# Substitutions in an antibody Fv against an Aliikangiella monooxygenase

The starting design is an antibody Fv whose heavy and light chains sit across a patch of loops and helices on an antibiotic biosynthesis monooxygenase from Aliikangiella. Every structure here is predicted, and every outcome is computed rather than measured.

Starting design: VH: QVQLQQSGADLVRPGASVKLSCTASGFTITDDYIHWVKQRPEQGLEWIGRIFTLFDETKYAPKFQDKATLTADTSSNTAYLQLSSLTSEDTAVYYCGRFDKSASWGQGTTLTVSS VL: DIVMTQSQKLMSTSVGDRVSITCKASQIVNVLLAWYQQKPGQSPKPLIYLASNRHTGVPDRFTGSGSGTDFTLTINNVQSDDLADYFCLQLKNSPYTFGAGTKLELK

Target: MIRVIIERQINDGCFHDYLDLIRRARKQATAIDGFIAGELLHEKSNENHAVIISSWENCESWESWLNSEERKAVMSDMRPLLENDEKITVLESSQLLS

Predicted complex (target, then binder):
């Protein structure tokens, strides 16, 4: 199991359009084999700093979504709503705390 | 069908306050920003501010910060614009609307401030 | 405040013509630019969002283009129903600001 953190700074006033895209993306991602869970969060003091924390069975499942035509279409619609490029961090358990 | 229905035309005296309404159908006002815009023939369109109840957020253009108050009643699916200390400069058509991909505007409310 | 300049206040045209209405921002707005149509006694009608995307129901003869500071609304094959005022709106920075408008009328 891996975790993927996606950070985005949404242009002021664009959060509704962003939410609509995330609803579409979530429906599509849940259909990918190896998707486990996902949660959309925002920074409490900066609501336009959106964070997705997702869990996938393995890197191959995540990369299947990342490189899908469905995700590419969502990202094409999303890019104008962002102040800058998204930051993606792929994480695995360090096994040091279990 | 998405619709924003605004309150009817109003004639008020200088110094009074007025509260204009904007009732949404086909969507829930908690789901989007509701913007307010003032239109005068010689001054064009001016953005007054917006309300987004999801974040408990209101934002105003600086020139309207002491003139306008934006509120919403989620139970009636209605947004409000209150204008205080009315002068002849407040005579205008006022619109509520959404600005994004789902953009739609109310029919406008004509406010006349006259002695 | 970002100033939106529509240099042409009035444009005269004929049915069937191609017209281009311009809008220039005083600061970079990327593609956070919308176009509206307004006829007398009516509310503004959304035409274009994010500089180039047509709203539902807008004929494909309306085309938005540009990014950064320079934007164009092009109307191909002008119809009599297209005679109206046209406004740009920037959505990059609060306060959001409109152009002063361009009136399109028949010769």
């Amino acid at each position: 199991m891996i975790r993927v953190i996606i950070e985005r700074q949404i242009n002021d006033g664009c959060f509704h359009d962003y939410l609509d895209l995330i609803r579409r993306a979530r429906k599509q991602a849940t259909a990918i084999d190896g998707f486990i869970a996902g949660e959309l969060l925002h920074e409490k003091s900066n609501e336009n700093h959106a964070v997705i924390i997702s869990s996938w069975e393995n890197c191959e499942s995540w990369e299947s979504w990342l490189n899908s035509e469905e995700r590419k279409a969502v990202m094409s619609d999303m890019r104008p709503l962002l102040e800058n490029d998204e930051k993606i961090t792929v994480l695995e358990s360090s096994q040091l705390l279990s | 069908q998405v619709q924003l229905q605004q309150s009817g035309a109003d004639l008020v005296r200088p110094g009074a306050s007025v509260k204009l309404s904007c009732t949404a159908s086909g969507f829930t006002i908690t789901d989007d920003y509701i913007h307010w815009v003032k239109q005068r023939p010689e001054q064009g369109l001016e953005w007054i501010g917006r309300i987004f109840t999801l974040f408990d957020e209101t934002k105003y253009a600086p020139k309207f910060q002491d003139k306008a108050t934006l509120t919403a009643d989620t139970s009636s699916n209605t947004a409000y614009l209150q204008l205080s200390s009315l002068t002849s400069e407040d005579t205008a058509v006022y619109y509520c609307g959404r600005f994004d991909k789902s953009a739609s505007w109310g029919q406008g409310t004509t406010l006349t401030v006259s002695s | 405040d970002i100033v939106m300049t529509q240099s042409q206040k009035l444009m005269s045209t004929s049915v069937g013509d191609r017209v281009s209405i311009t809008c220039k921002a005083s600061q970079i707005v990327n593609v956070l630019l919308a176009w509206y149509q307004q006829k007398p006694g009516q509310s503004p009608k959304p035409l274009i969002y994010l500089a180039s995307n047509r709203h539902t129901g807008v004929p494909d003869r309306f085309t938005g283009s540009g990014s950064g500071t320079d934007f164009t609304l092009t109307i191909n094959n002008v119809q009599s129903d297209d005679l109206a005022d046209y406004f740009c709106l920037q959505l990059k920075n609060s306060p959001y600001t409109f152009g002063a408008g361009t009136k399109l009328e028949l010769k």

Numbering runs sequentially along each chain, with no antibody scheme applied. Heavy D31 and D32 hydrogen-bond to target H16, heavy Y33 rests on target G13, and heavy F55 lies against target F15, H42 and E47. Target D12 forms salt bridges with heavy R50 and K59 and a backbone hydrogen bond with light Y96. Light L32 meets target N11, while light V31 and L50 cover target P80. Like charges sit close together where heavy E57 approaches target D12 and heavy D100 approaches target D17.

## 1. What does light Y96S do?

Result: Light Y96S finishes about level with the starting design in the prediction and is not kept. The tyrosine in CDR-L3 hydrogen-bonds to the backbone of target D12, whereas the much shorter serine makes no lasting contact. That bond appears to be dispensable.

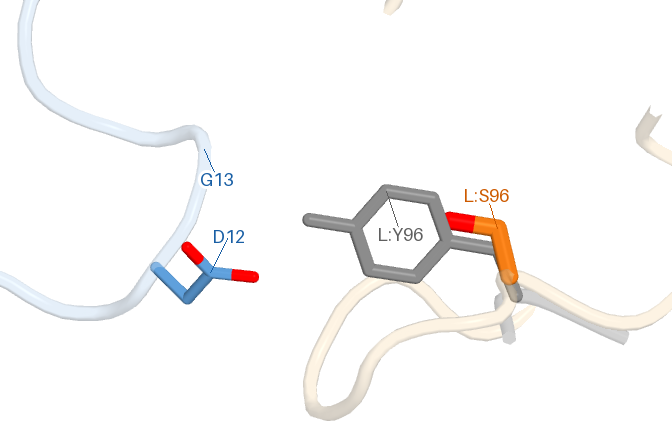
Light Y96S beside target D12 and G13, with the old side chain gray, the new one orange and target residues blue. Throughout, dashed lines are the polar contacts of just the one model drawn; some don't hold up in repeat predictions, and the text doesn't count them.

## 2. How does heavy T58I fare?

Result: Heavy T58I comes out ahead in the prediction and is carried forward. Neither threonine nor the more hydrophobic isoleucine holds a contact with the target from this CDR-H2 position. Elsewhere, heavy D100 gains packing against target H16. The effect may be indirect, as the contacts do not show how it arises.

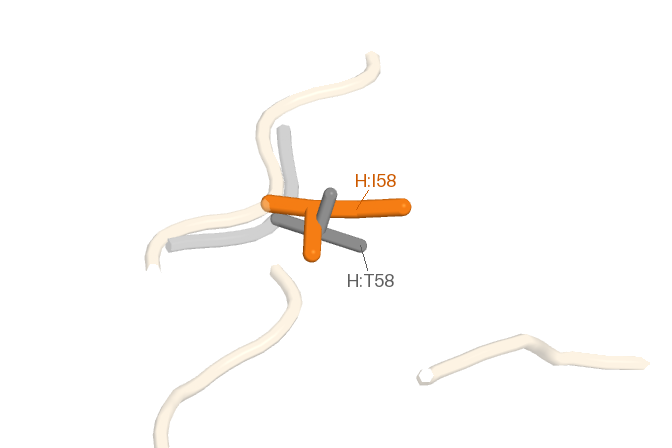
Heavy T58I, with no target residue near enough to draw.

## 3. What follows from heavy F55T?

Result: With heavy F55T, predicted affinity decreases sharply, so phenylalanine stays. Its ring in CDR-H2 lies against target F15, H42 and E47. With threonine, the Fv cannot be placed confidently. A small polar side chain probably cannot cover the same broad surface.

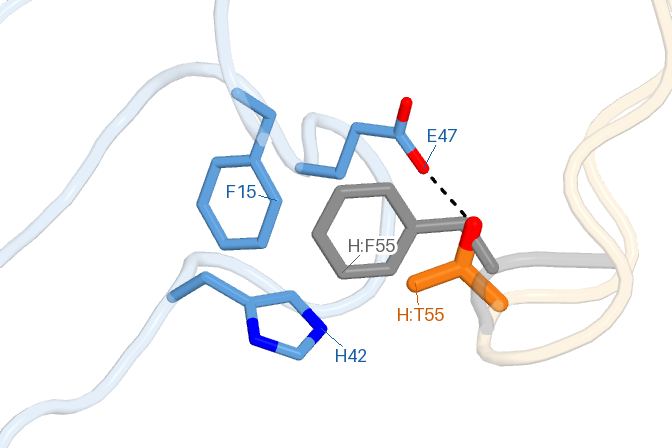
Heavy F55T with target F15, H42 and E47.

## 4. How does light S94K compare?

Result: Light S94K is far inferior by the score and is dropped. The serine in CDR-L3 has no stable target contact at this stage, yet lysine leaves the binding pose uncertain. No lost contact explains this. The long, charged side chain may be hard to accommodate, even near acidic target D12.

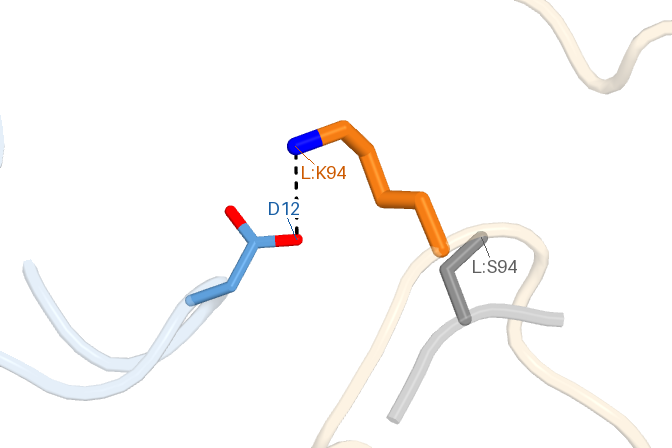
Light S94K with target D12.

## 5. What happens with light L50E?

Result: Light L50E falls far behind in the prediction and is discarded. Leucine in CDR-L2 rests on target P80, while the glutamate variant has no reliable pose. Placing a carboxylate against the nonpolar proline ring would probably strip it of water without offering a partner in return.

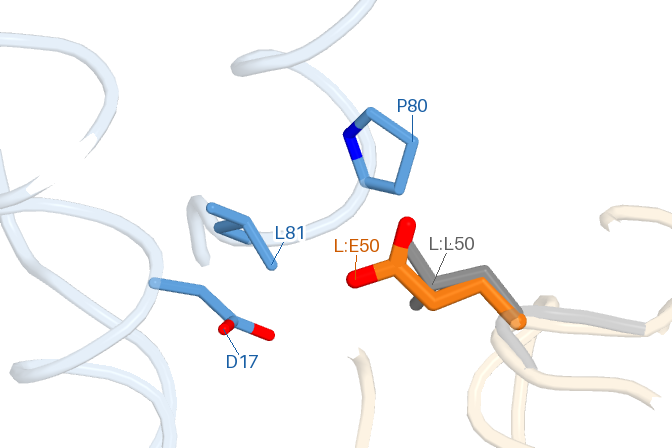
Light L50E laid onto the earlier design's pose, with target D17, P80 and L81.

## 6. Where does light Y96N land?

Result: Predicted affinity increases with light Y96N, which joins heavy T58I in the best design so far. Asparagine gives up the hydrogen bond to the target D12 backbone and forms no steady replacement, while heavy L54 gains contact with target F15. Serine also removes the ring but brings no gain, so smaller size alone is not the explanation. Asparagine may subtly change how the loops settle.

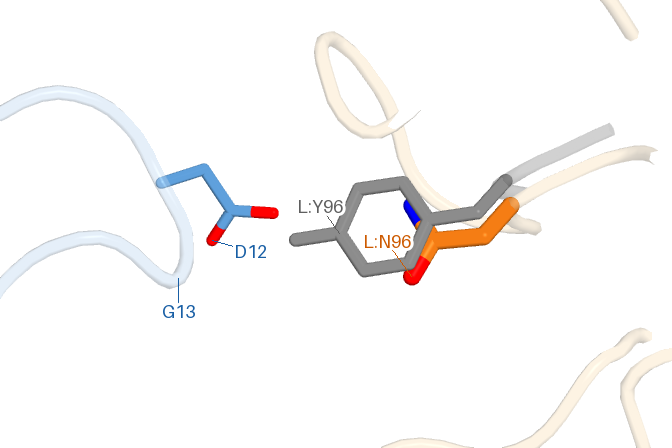
Light Y96N with target D12 and G13.

## 7. What is the effect of heavy R98Y?

Result: Heavy R98Y is far inferior by the score and is not retained. Arginine at the base of CDR-H3 only grazes target H16, and tyrosine makes no lasting contact. Heavy Y33 also loses its packing on target F15 and its hydrogen bond to that residue's backbone. The bulky new ring may disturb this neighbouring part of the interface.

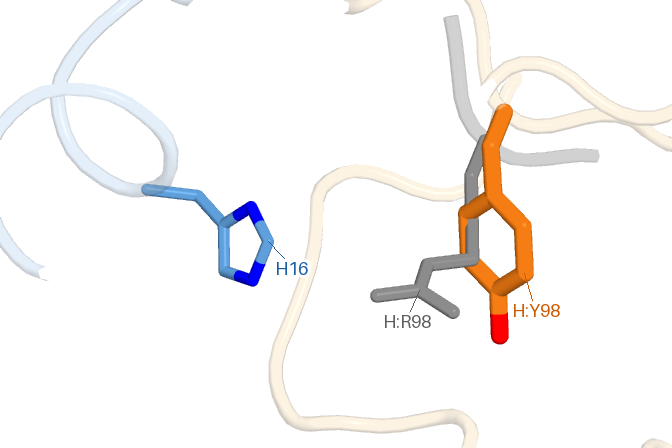
Heavy R98Y with target H16.

## 8. How does heavy Y33A fare?

Result: Heavy Y33A brings a large decrease in predicted affinity and is set aside. This CDR-H1 tyrosine lies over target G13 and F15 and hydrogen-bonds to the F15 backbone. Alanine keeps none of these contacts, and the Fv adopts a different pose, suggesting that the tyrosine helps fix its orientation.

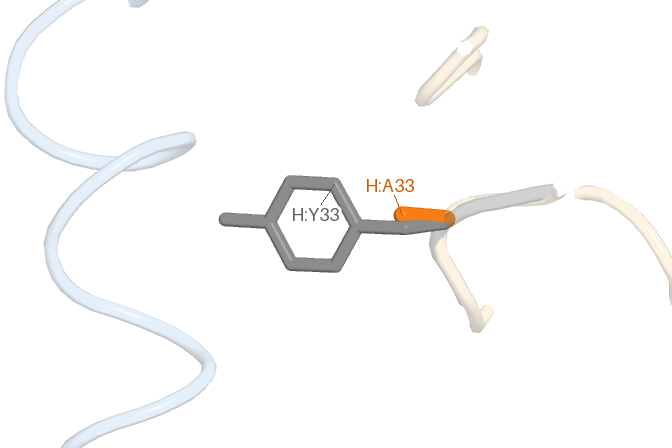
Heavy Y33A with the old binder laid onto the new pose and no target residue near enough to draw.

## 9. What does heavy D32W do?

Result: Heavy D32W comes out far behind in the prediction, so aspartate remains. From CDR-H1, it both touches and hydrogen-bonds to target H16. Tryptophan yields no confidently modelled complex. A compact carboxylate suits histidine, whereas the large indole cannot accept the same bond and may crowd the site.

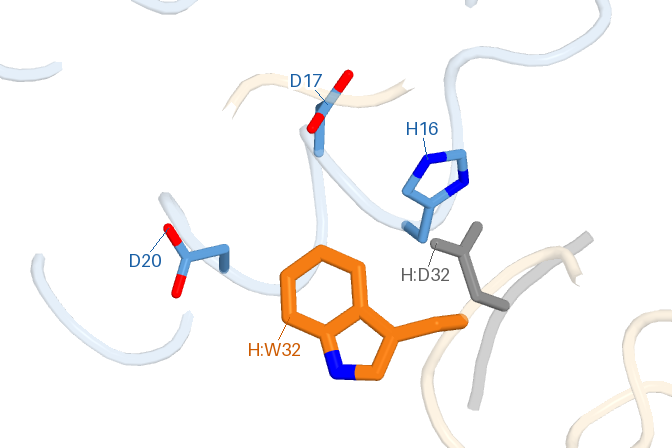
Heavy D32W with target H16, D17 and D20.

## 10. How does heavy K101F compare?

Result: Heavy K101F is inferior by the score and is not kept. This CDR-H3 position retains its backbone hydrogen bond to target D17, and the ring adds packing against target D17, L21 and L81. Heavy D31 also gains a salt bridge to target R23. However, packing is lost between heavy D100 and target D17, and between light L50 and target L81. The ring seems to win its contacts at its neighbours' expense.

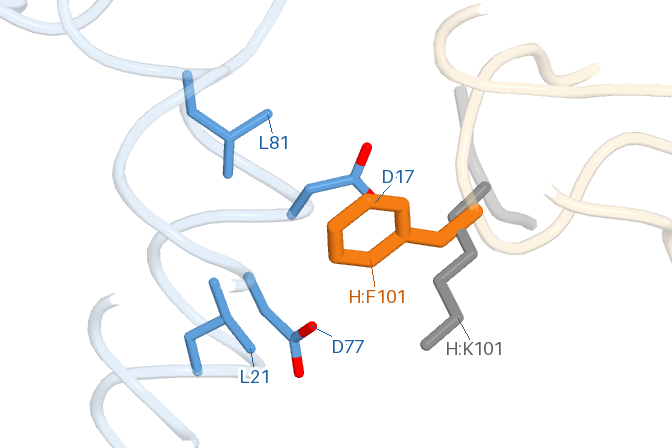
Heavy K101F with target D17, L21, D77 and L81.

## 11. What follows from heavy S102T?

Result: Predicted affinity decreases steeply with heavy S102T, and serine stays. Serine in CDR-H3 brushes target H16, D17 and D20, while threonine brushes only H16. Heavy Y33 and L54 lose their packing against target F15, and the heavy K101 backbone loses its bond to target D17. The extra methyl group may shift the loop enough to unsettle the wider interface.

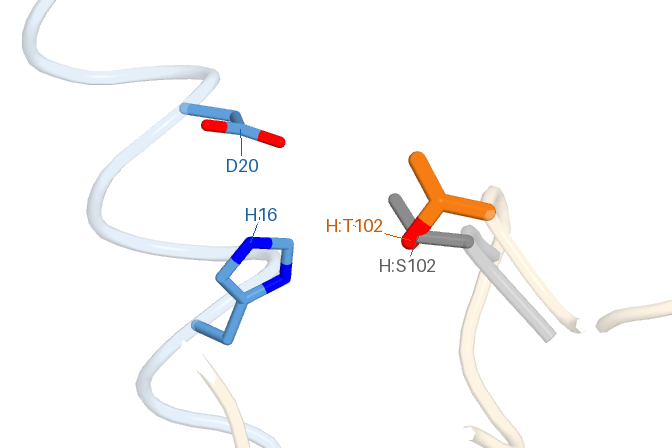
Heavy S102T with target H16 and D20.

## 12. What happens with light L32D?

Result: Light L32D ends far behind in the prediction and is dropped. Leucine in CDR-L1 sits against target N11, and with aspartate no dependable pose emerges. The substitution removes nonpolar surface and adds negative charge facing an already acidic patch, either of which could be costly.

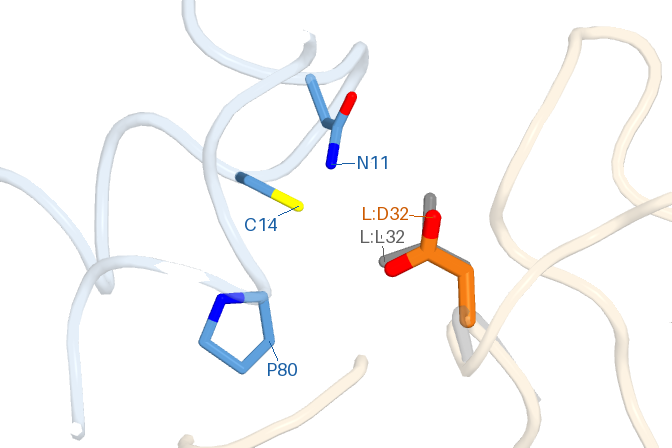
Light L32D laid onto the earlier design's pose, with target N11, C14 and P80.

## 13. Where does heavy Y33T land?

Result: By the score, heavy Y33T is far inferior and is discarded. Tyrosine's contacts with target G13 and F15 give way to an uncertain pose. Threonine has a hydroxyl but lacks the ring and its reach. Together with the alanine variant, this suggests that small side chains cannot do this job.

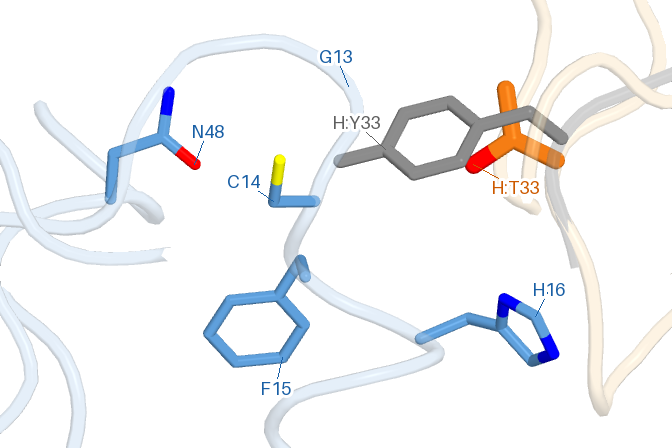
Heavy Y33T with target G13, C14, F15, H16 and N48.

## 14. What is the effect of heavy R98L?

Result: Heavy R98L leaves predicted affinity essentially unchanged, and arginine is retained. Leucine gives up the glancing contact with target H16 and makes no steady one of its own. Neither that contact nor the positive charge appears essential.

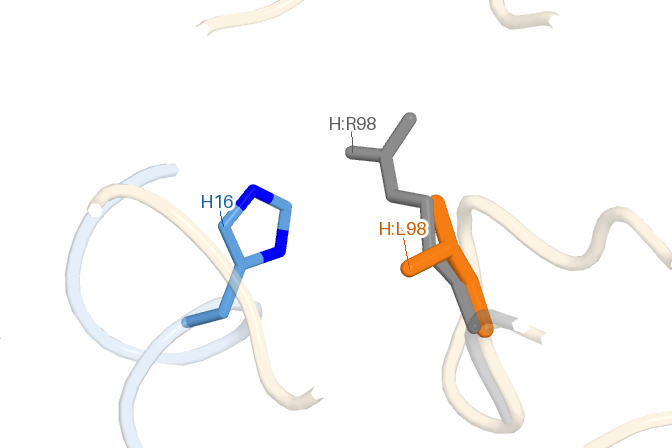
Heavy R98L with target H16.

## 15. How does heavy R98K fare?

Result: Heavy R98K comes out behind in the prediction and is not adopted. Like arginine, lysine just reaches target H16. Heavy D31 gains a backbone hydrogen bond to target H16 and a salt bridge to target R23, but heavy D100 stops packing against target D17. Since neutral leucine is tolerated, how this side chain supports nearby loops may matter more than its charge.

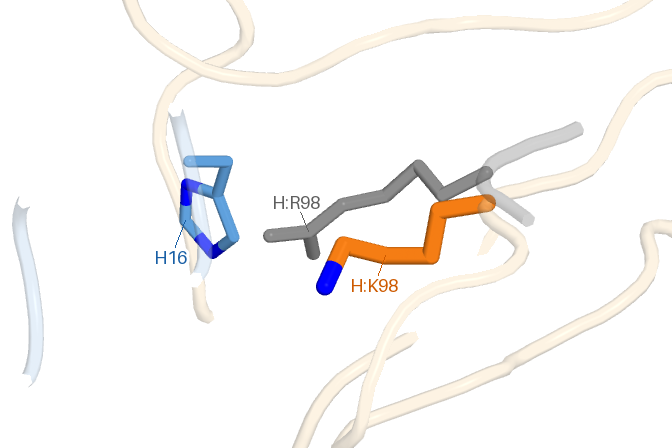
Heavy R98K with target H16.

## 16. What does heavy D100N do?

Result: Heavy D100N is superior by the score and is carried forward with heavy T58I and light Y96N. The CDR-H3 aspartate hydrogen-bonds to target H16 but presses against the like charge of target D17. Asparagine keeps the packing and hydrogen-bonds to D17 instead. A neutral amide of similar size plausibly turns a repulsion into a favorable pairing.

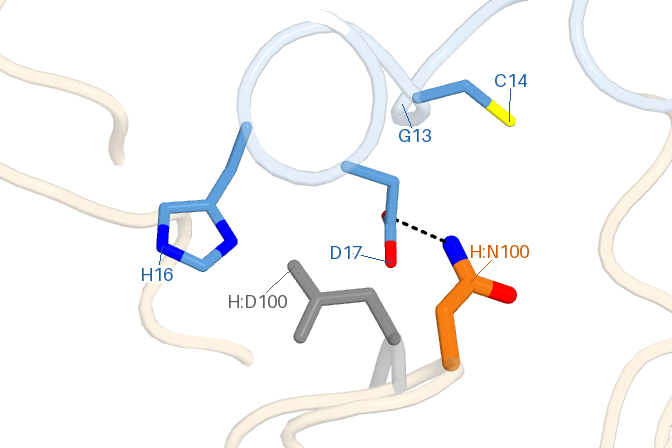
Heavy D100N with target G13, C14, H16 and D17.

## 17. How does light L50W compare?

Result: Light L50W roughly ties with the best design so far in the prediction, so leucine stays. Tryptophan preserves the contacts with target P80 and L81 and also reaches target D17, while heavy N100 gains a hydrogen bond to the target G13 backbone. These additions bring no clear advantage. Set beside glutamate, this suggests that nonpolar character matters more here than size.

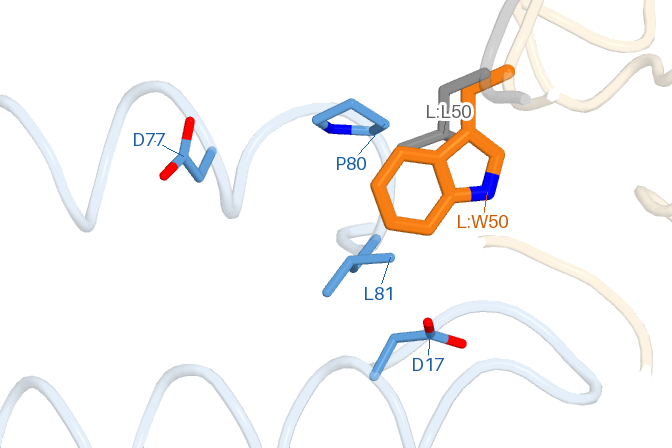
Light L50W with target D17, D77, P80 and L81.

## 18. What follows from heavy S102K?

Result: Predicted affinity decreases with heavy S102K, which is not kept. Lysine trades serine's faint contacts with target H16, D17 and D20 for a salt bridge to D20. An exposed ion pair may not repay the cost of fitting and ordering a long side chain. Both lysine and threonine point to a preference for the smaller serine.

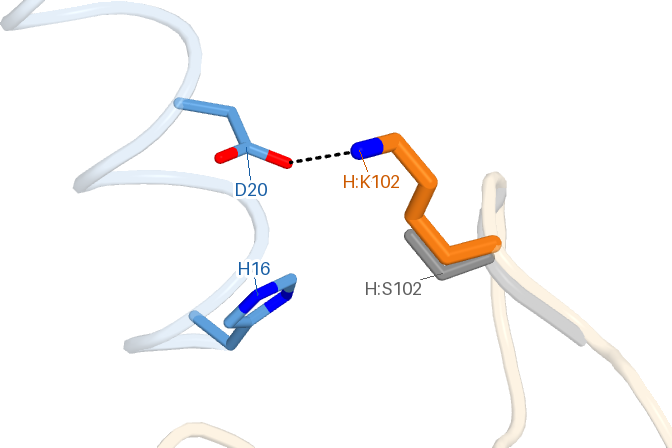
Heavy S102K with target H16 and D20.

## What this target wants from a binder

The best design overall carries heavy T58I/D100N and light Y96N. It comes out far ahead of the starting design in the prediction, with a confidently modelled interface.

Final design: VH: QVQLQQSGADLVRPGASVKLSCTASGFTITDDYIHWVKQRPEQGLEWIGRIFTLFDEIKYAPKFQDKATLTADTSSNTAYLQLSSLTSEDTAVYYCGRFNKSASWGQGTTLTVSS VL: DIVMTQSQKLMSTSVGDRVSITCKASQIVNVLLAWYQQKPGQSPKPLIYLASNRHTGVPDRFTGSGSGTDFTLTINNVQSDDLADYFCLQLKNSPNTFGAGTKLELK

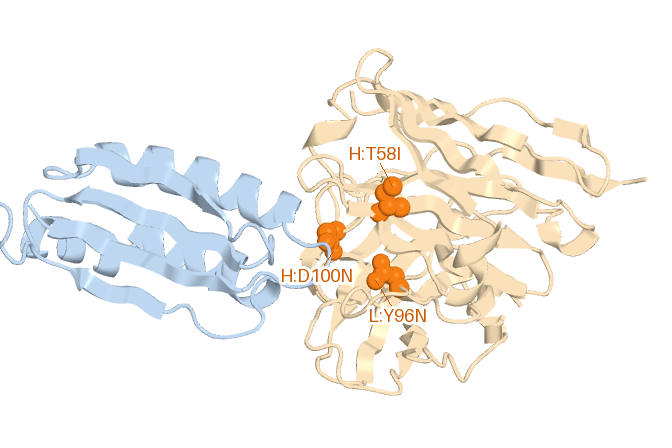
The whole final complex, with the target pale blue, the binder pale orange and the side chains that differ from the start as orange spheres.

The predictions favor aromatic packing around target G13 and F15. Tyrosine at heavy 33 and phenylalanine at heavy 55 appear central, with heavy F52 and L54 also meeting target F15. On the light chain, they favor nonpolar side chains: leucine at 32 against target N11, and leucine or tryptophan at 50 against target P80 and L81.

At target H16 and D17, they favor compact hydrogen-bonding partners, namely aspartate at heavy 32 for the histidine and neutral asparagine at heavy 100 for the acid. In the final model, target D12 is held by light S94 and by salt bridges from heavy R50 and K59, though no variant tests those two basic residues. Isoleucine at heavy 58 and asparagine at light 96 are also favored, apparently through indirect effects.

The predictions argue against shrinking heavy 33 or 55, placing acids at light 32 or 50, and enlarging heavy 32, heavy 102 or light 94. Heavy 98 accepts arginine or leucine more readily than lysine or tyrosine. Added contacts alone are a poor guide, since both the extra packing of heavy K101F and the new salt bridge of heavy S102K come with lower predicted affinity.